A nanobody against a PepSY-like domain

A phenylalanine lies among the strands of this site, with a tyrosine nearby and charged residues around its margins. It belongs to the target, the beta-lactamase-inhibitor-like PepSY-like domain-containing protein of Deminuibacter soli. All structures and outcomes here were computed, and no affinity was measured.

Target sequence: MTTAAFADGKVNAKALNHFKTNFKNAEGVEWKNNADYTRASFTWNNQHMEVFYDENGEILASSRAITLKELPINAQAKLDGKYSEYTATEAIELNSEKDGMSYYVSLVKDNTKLVLQIATDGSMSIFKKSHL

Starting nanobody: QVQLQESGGGLVQPGGSLRLSCAASGSIPVNAVLGWYRQPPGKQREWVATIIFLFGKSYADSVKGRFAISRDNAKNTVYLQMNDLKPEDTAVYYCNAEYGSDDSWGQGTQVTVSS

Predicted complex (target, then binder):
């Protein structure tokens, strides 16, 4: 059983049309309007997603919860090697019109947390390092 | 659920500047939506600025060109730089972070713009 929820009946028609066309069978859809964007939060293909639409119904940004197997192959190999002592706690794909696609993987070892930024070519950098 | 605390408010003359800070109790997720809101005296809280994830910044028409939102991920802090302040900018300013179903608000910081 799947339902689409509308925040207040004022969701942009182009956003709704794009959503219905591209995310068939989405589950648990929640819409939220801000002055500047319309956000859809939902589950699609067993993955949590958020999509942000502008006032013209075009996608501004999106996020998708992913598994490590969805990362570029060379990034997967590097995680298995250089970061083998870390436990991955989260992997997120971010996409935007302006900055394109990148991945963020959270890793934990002892009292150290790393967030790696991974490009589509598999190159990595440390986005953030913190002590728990 | 992160806890948020604003600072940097105060009394300022028209045309002046203030920088508001919003300190988070822990790491702000990369997929958080961050915002500033304000509540003028006797009025409803209104939207001021948003930053979606790490990218998209947007502003209410009344503050465009004068205010700038930013995030510092190393310091777990969100900023609102306010320039060319006007008496109508007088309000309690609130920081907001949304992540998944979590919706966190700070306690607010008072900004007063008067001669």
């Amino acid at each position: 059983m799947t339902t689409a929820a509308f925040a207040d009946g004022k969701v942009n028609a182009k956003a709704l049309n794009h959503f219905k066309t591209n995310f068939k069978n989405a589950e648990g859809v929640e819409w939220k309007n801000n002055a500047d964007y319309t956000r859809a939060s939902f589950t699609w293909n067993n993955q949590h997603m958020e999509v942000f639409y502008d006032e013209n119904g075009e996608i501004l940004a999106s996020s998708r919860a992913i598994t490590l197997k969805e990362l570029p192959i060379n990034a997967q190999a590097k995680l298995d090697g250089k970061y083998s002592e870390y436990t991955a706690t989260e992997a997120i794909e971010l996409n935007s019109e302006k900055d394109g696609m990148s991945y963020y993987v959270s890793l934990v070892k002892d009292n150290t947390k790393l967030v790696l930024q991974i490009a589509t070519d598999g190159s990595m950098s440390i986005f953030k390092k913190s002590h728990l | 659920q992160v806890q948020l605390q604003e600072s940097g408010g105060g009394l300022v003359q028209p045309g002046g500047s203030l920088r508001l800070s919003c300190a988070a109790s822990g790491s702000i997720p990369v997929n958080a939506v961050l915002g500033w809101y304000r509540q003028p005296p006797g009025k409803q809280r209104e939207w001021v600025a948003t930053i979606i994830f790490l990218f998209g910044k947007s502003y209410a028409d009344s503050v465009k060109g004068r205010f700038a939102i930013s995030r510092d991920n190393a310091k777990n802090t969100v900023y609102l730089q306010m320039n060319d302040l006007k008496p109508e900018d007088t309000a309690v300013y609130y920081c907001n972070a949304e992540y998944g179903s979590d919706d966190s608000w700070g306690q607010g910081t008072q900004v007063t713009v008067s001669s």

Numbering runs sequentially along each chain and follows no antibody scheme. At the start, the binder's CDR1 and CDR2 loops covered a largely hydrophobic stretch of the target's strands, CDR3 made polar contacts, and framework residues touched the edges. Each round made replacements in the running best, initially the starting nanobody, and was compared with it.

Round 1 combined V30P in CDR1 with L54T and G56I in CDR2, and was predicted to bind far worse. Binder Val30 and Leu54 had both rested against target Leu94, Tyr104 and Phe127, while Gly56 had no steady partner. The variant could not be docked confidently, so no single replacement could be blamed.

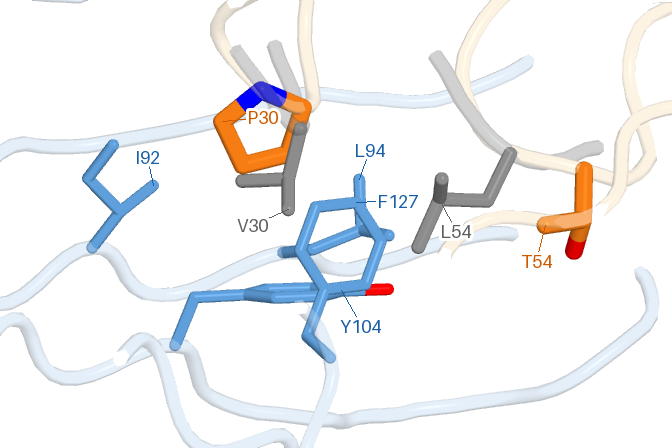
V30P and L54T near target Leu94, Tyr104 and Phe127, with old side chains gray, new ones orange and target residues blue. These views use one predicted model apiece and draw its polar contacts as dashes; the text goes by what most predictions agree on, which may be fewer bonds.

Round 2 tried V30P and L54T with F55D, also in CDR2, and computed binding went up. Binder Pro30 kept target Tyr104 and Phe127, and Thr54 kept Phe127 while hydrogen-bonding to target Asp99. Binder Asp55 gave up the phenylalanine's packing and sat near the like-charged Asp99, but binder Asp103 gained a salt bridge to target Lys32. All three were carried forward. Round 1's result therefore seemed to reflect G56I or the absence of F55D.

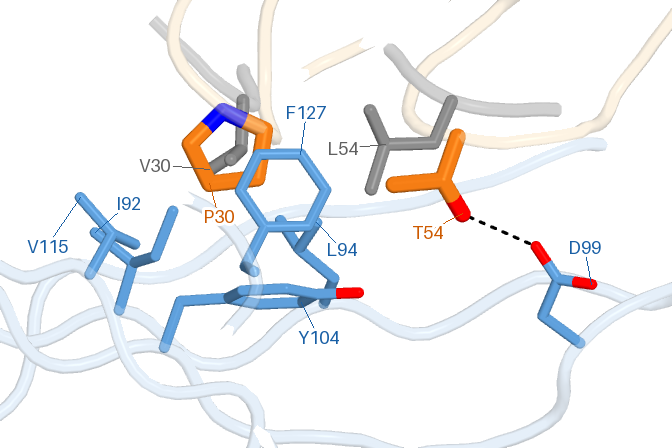
V30P and L54T near target Asp99, Tyr104 and Phe127.

Round 3 made A32S, G56T and D102Y, one in each CDR, and ranked worse. None of these positions held a steady contact before or after. The pose shifted, moving binder Trp47 from target Ala35 and Asp36 to Asn34, so the effect was probably indirect.

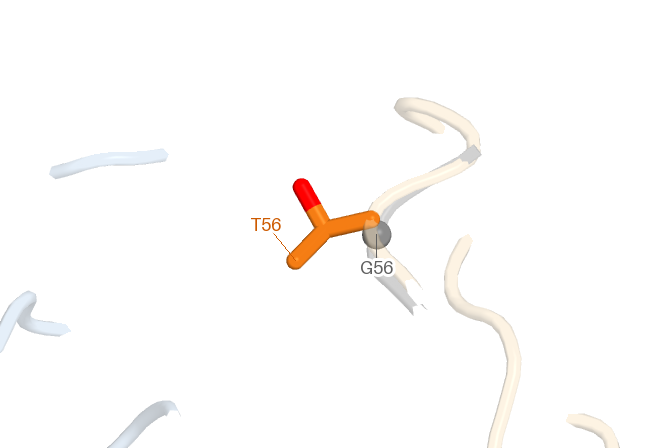
G56T, with the old binder laid onto the new pose and no target residue close enough to draw.

Round 4 paired F53M with D55G in CDR2 and gave a far poorer predicted binder. The ring of binder Phe53 had lain across target Phe52, Ala61, Ser62, Ser63 and Leu94, and the variant had no reliable pose. Flexible methionine may have filled that space badly, though the glycine could also have contributed.

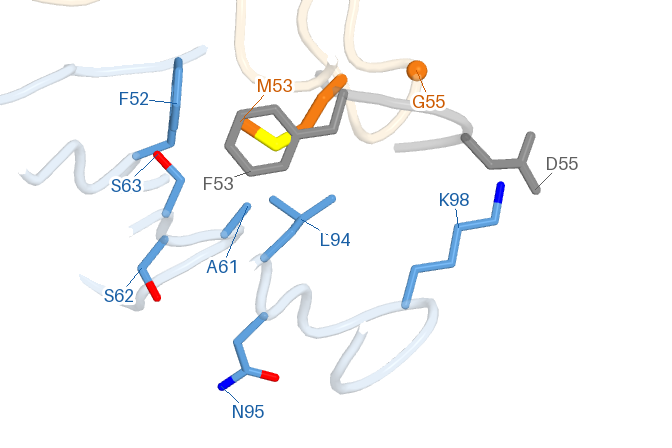
F53M and D55G near target Phe52, Ala61, Leu94 and Lys98.

Round 5 made F53G alone, and computed binding fell steeply. With the side chain gone, no convincing complex emerged. This isolated binder Phe53 and suggested that its ring anchored the interface.

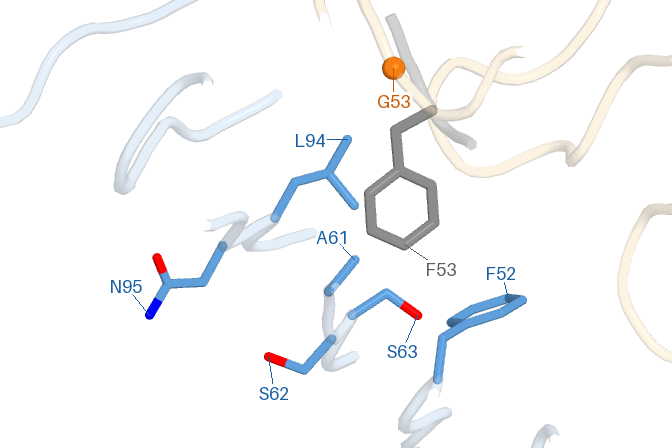
F53G, laid onto the earlier pose, near target Phe52, Ala61 and Leu94.

Round 6 joined S27A in CDR1 to F53K and ranked far worse. Binder Ser27 had only grazed target Lys128 and Ser130. The pose was again uncertain, most plausibly because a charged chain had replaced the ring on a largely nonpolar patch.

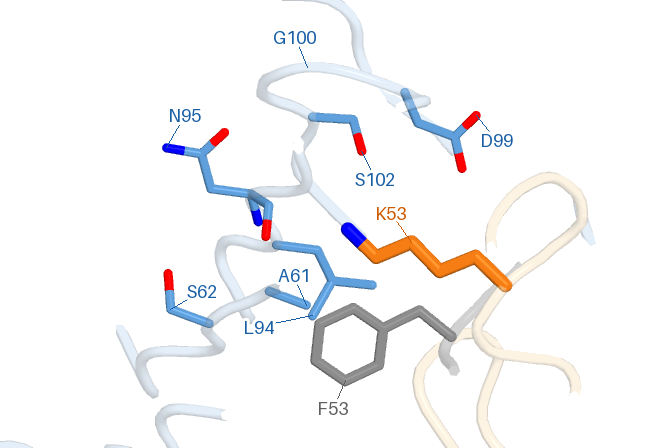
F53K, laid onto the earlier pose, near target Ala61, Ser62 and Leu94.

Round 7 restored the original leucine with T54L and was predicted to bind better. Like the threonine, binder Leu54 touched target Phe127, and it hydrogen-bonded to target Asp99 through its backbone, as binder Asp55 now did too. Leucine probably suited the aromatic neighbour better, and the backbone bond needed no hydroxyl. It was kept, a reminder that not every part of an improved combination need be helpful.

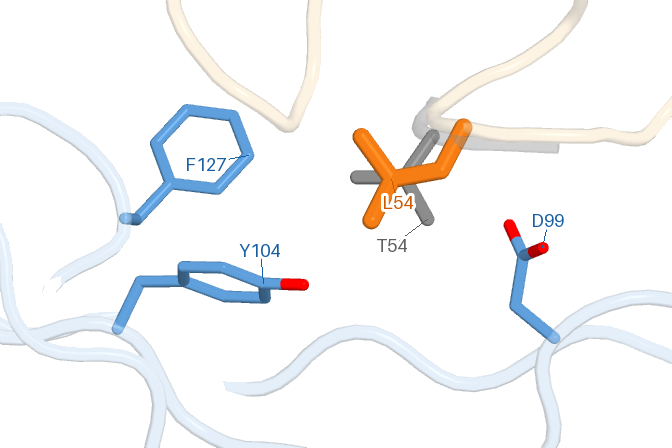
T54L near target Asp99, Tyr104 and Phe127.

Round 8 introduced T50R and G56T in CDR2, and computed binding rose. Binder Thr50 had hydrogen-bonded to target Asp36, whereas Arg50 formed a salt bridge with it and lay against target Asn34 and Tyr37. Binder Thr56 only brushed the target. A long cationic chain beside this acidic loop was the likelier explanation, although the two were not separated. Both entered the running best.

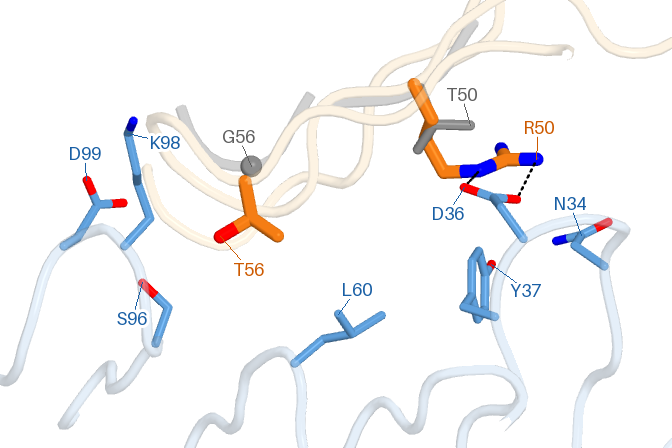
T50R and G56T near target Asn34, Asp36, Tyr37 and Asp99.

Round 9 made G100S and D103H in CDR3 and ranked about the same. Neither new residue held a steady contact, and binder Asp103's salt bridge to target Lys32 disappeared. That bridge seemed dispensable, perhaps because water competes well for exposed charges. The running best stood.

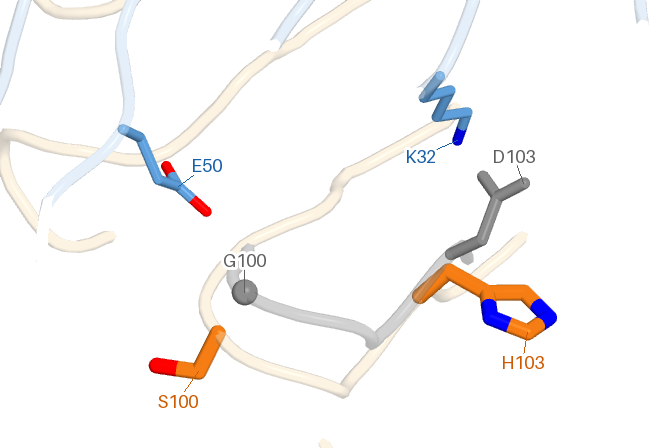
G100S and D103H near target Lys32 and Glu50.

Round 10 tried Y99R in CDR3, leaving computed binding essentially level. Binder Tyr99 had scarcely reached target Glu90, and the arginine formed a salt bridge with it. Binder Asp103 meanwhile lost its bridge, so the changes may have cancelled or both mattered little. The arginine was not kept.

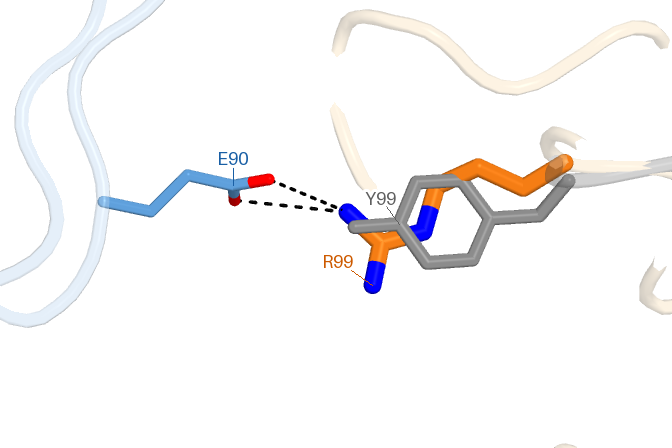
Y99R near target Glu90.

Round 11 combined R50H, I52W and F53W in CDR2 and was predicted to bind far worse. Binder His50 had a hydrogen bond to target Asp36 in place of the salt bridge, while the tryptophans retained their predecessors' partners, including target Phe52. Crowding or the lost charge may have mattered, but the contacts did not explain so large a drop.

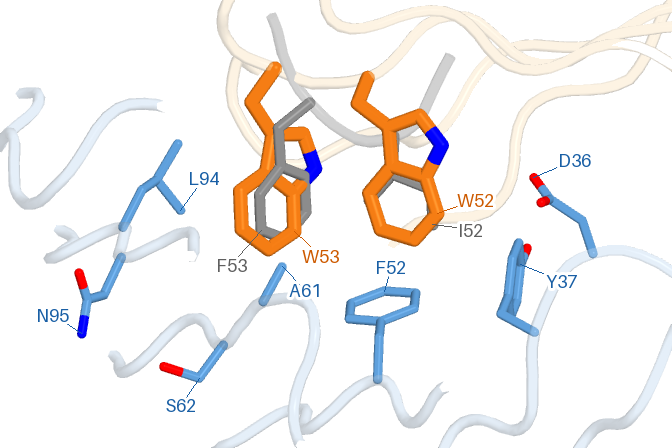
I52W and F53W near target Tyr37, Phe52, Ala61 and Leu94.

Round 12 made L54W, which ranked worse. Binder Trp54 kept target Phe127 and added packing and a hydrogen bond with target Tyr104, while binder Asp103 lost its bridge. The contacts gave no clear cause. With threonine also ranking below leucine, this position appeared to prefer a medium-sized nonpolar chain.

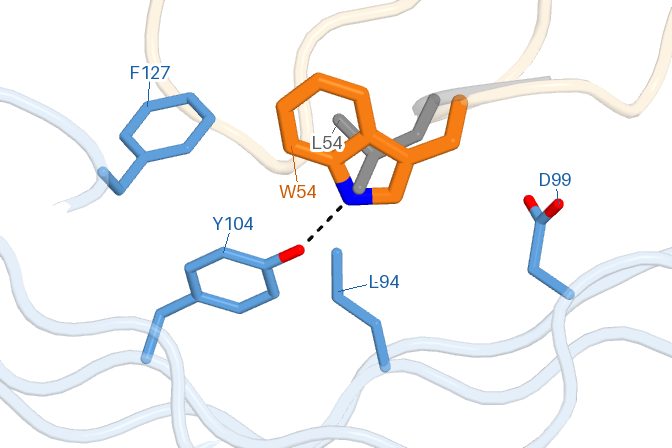
L54W near target Leu94, Tyr104 and Phe127.

Round 13 brought together F53A, D55Y and S58G in CDR2, and computed binding dropped sharply. Binder Ala53 reached only target Leu94, Tyr55 leaned on target Asp99 without the earlier backbone bond, and Gly58 lost the serine's hydrogen bond to target Asp36. Given round 5, the missing ring was probably the main cost.

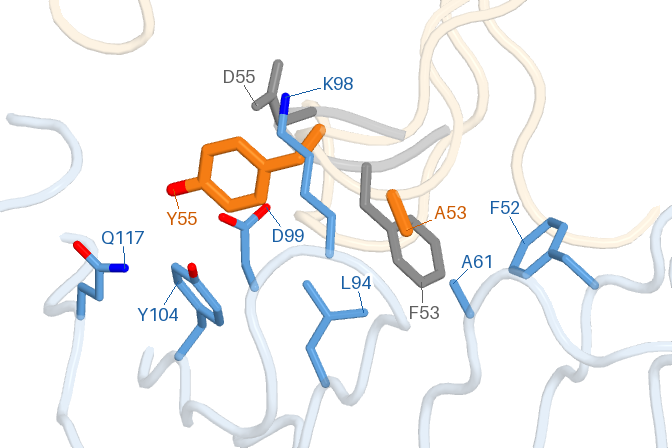
F53A and D55Y near target Phe52, Leu94 and Asp99.

Round 14 paired I52R in CDR2 with G100L in CDR3 and yielded a much poorer predicted binder. Binder Ile52 had nestled against target Tyr37 and Phe52, while Gly100 was peripheral. No dependable pose remained, and a charge placed against those two rings was the stronger suspect.

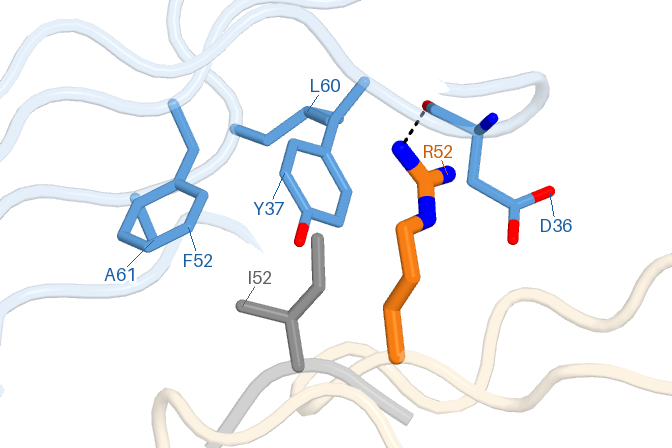
I52R near target Tyr37, Phe52 and Leu60.

Round 15 made S58D in CDR2 and G100Q in CDR3, and computed binding went down. Binder Ser58 had hydrogen-bonded to target Asp36, whereas Asp58 put a like charge beside it. Repulsion may have outweighed the new backbone bond from binder Gln100 to target Arg39.

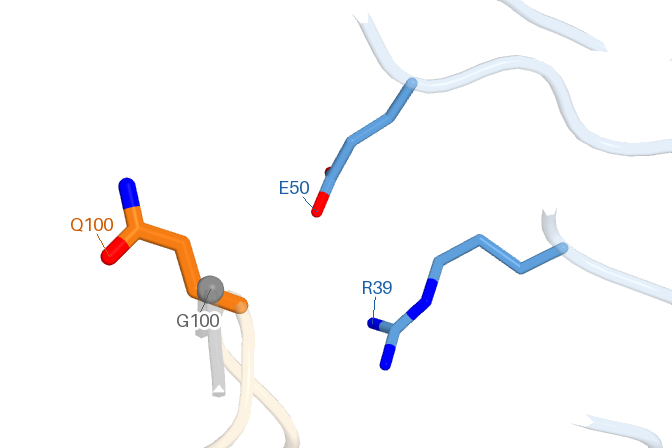
G100Q near target Arg39 and Glu50.

Round 16 tried G100F, and the ranking hardly moved. Where the glycine had made only glancing contact, binder Phe100 lay against target His48 and Glu50, and binder Asp103 lost its bridge. Extra packing on this polar rim apparently brought no net benefit, and the glycine stayed.

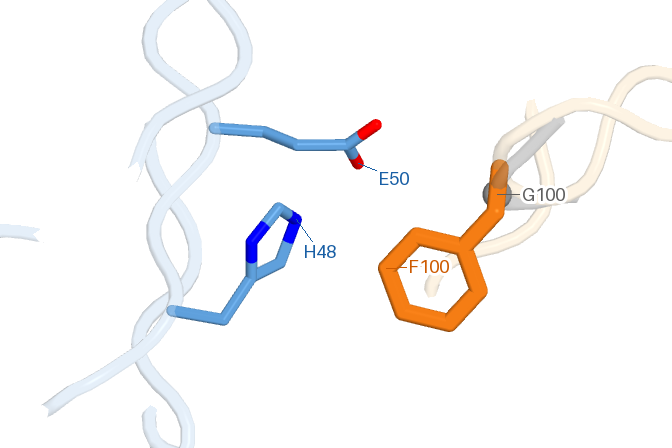
G100F near target His48 and Glu50.

Round 17 combined R50K, I52R and L54F in CDR2 and ranked far worse. The original residues had engaged target Asp36, Phe52 and Phe127 respectively, and the variant could not be placed with confidence. Sharing I52R with round 14 strengthened the suspicion against that replacement without isolating it.

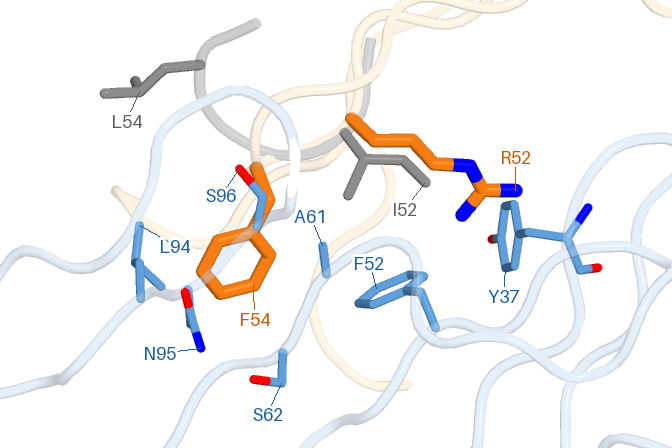
I52R and L54F, laid onto the earlier pose, near target Tyr37, Phe52 and Leu94.

Round 18 made D55G alone and was predicted to bind about equally well. Binder Gly55 kept the backbone bond to target Asp99, shedding both the nearby like charge and the contact with target Lys98. The aspartate side chain thus seemed unnecessary, which pointed to F53M as the problem in round 4, although the background differed. The running best was unchanged.

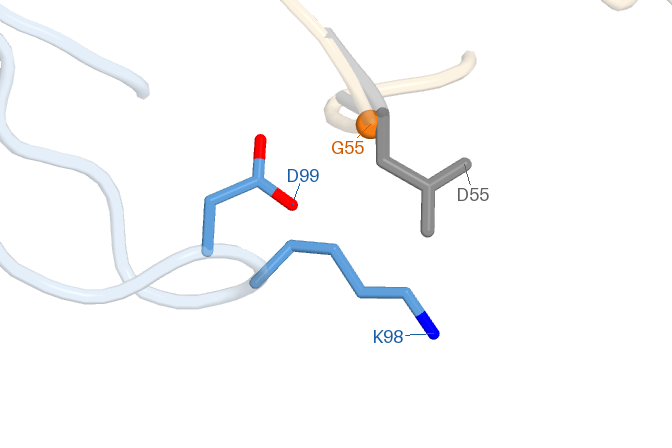
D55G near target Lys98 and Asp99.

The best design overall came from round 8. It carried V30P, T50R, F55D and G56T, had a confidently modelled interface, and was predicted to bind far better than the start.

Final nanobody: QVQLQESGGGLVQPGGSLRLSCAASGSIPPNAVLGWYRQPPGKQREWVARIIFLDTKSYADSVKGRFAISRDNAKNTVYLQMNDLKPEDTAVYYCNAEYGSDDSWGQGTQVTVSS

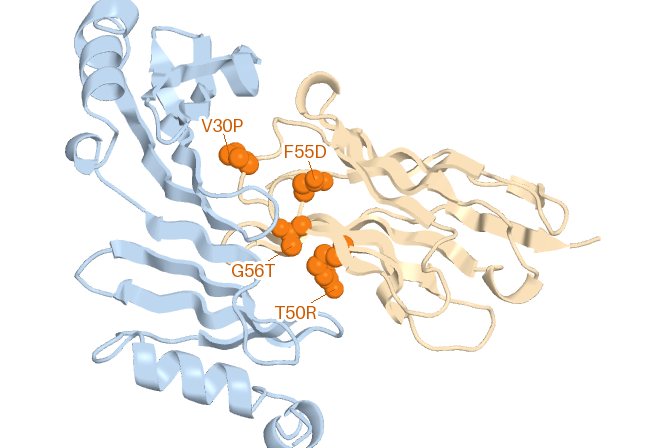
The final complex, with the target pale blue, the binder pale orange and side chains that differ from the start as orange spheres.

For this target, the predictions favor a hydrophobic CDR2 core with polar support. Binder position 53 called for phenylalanine over target Phe52, Ala61 and Leu94, and every variant replacing it ranked far worse. Isoleucine at binder position 52 suited target Tyr37 and Phe52, while leucine at 54 and proline at 30 covered target Phe127. Beside target Asp36, the favored arrangement was arginine at binder position 50 and a neutral hydrogen-bonding serine at 58, though neither was tested alone. Binder position 55 accepted aspartate or glycine, both bonding to target Asp99 through the backbone.

The predictions argue against removing the binder's Phe53 ring or putting tryptophan at its position 54 and, less directly, against charges in the core or an acid beside target Asp36. Extra CDR3 contacts at the rim brought no predicted gain.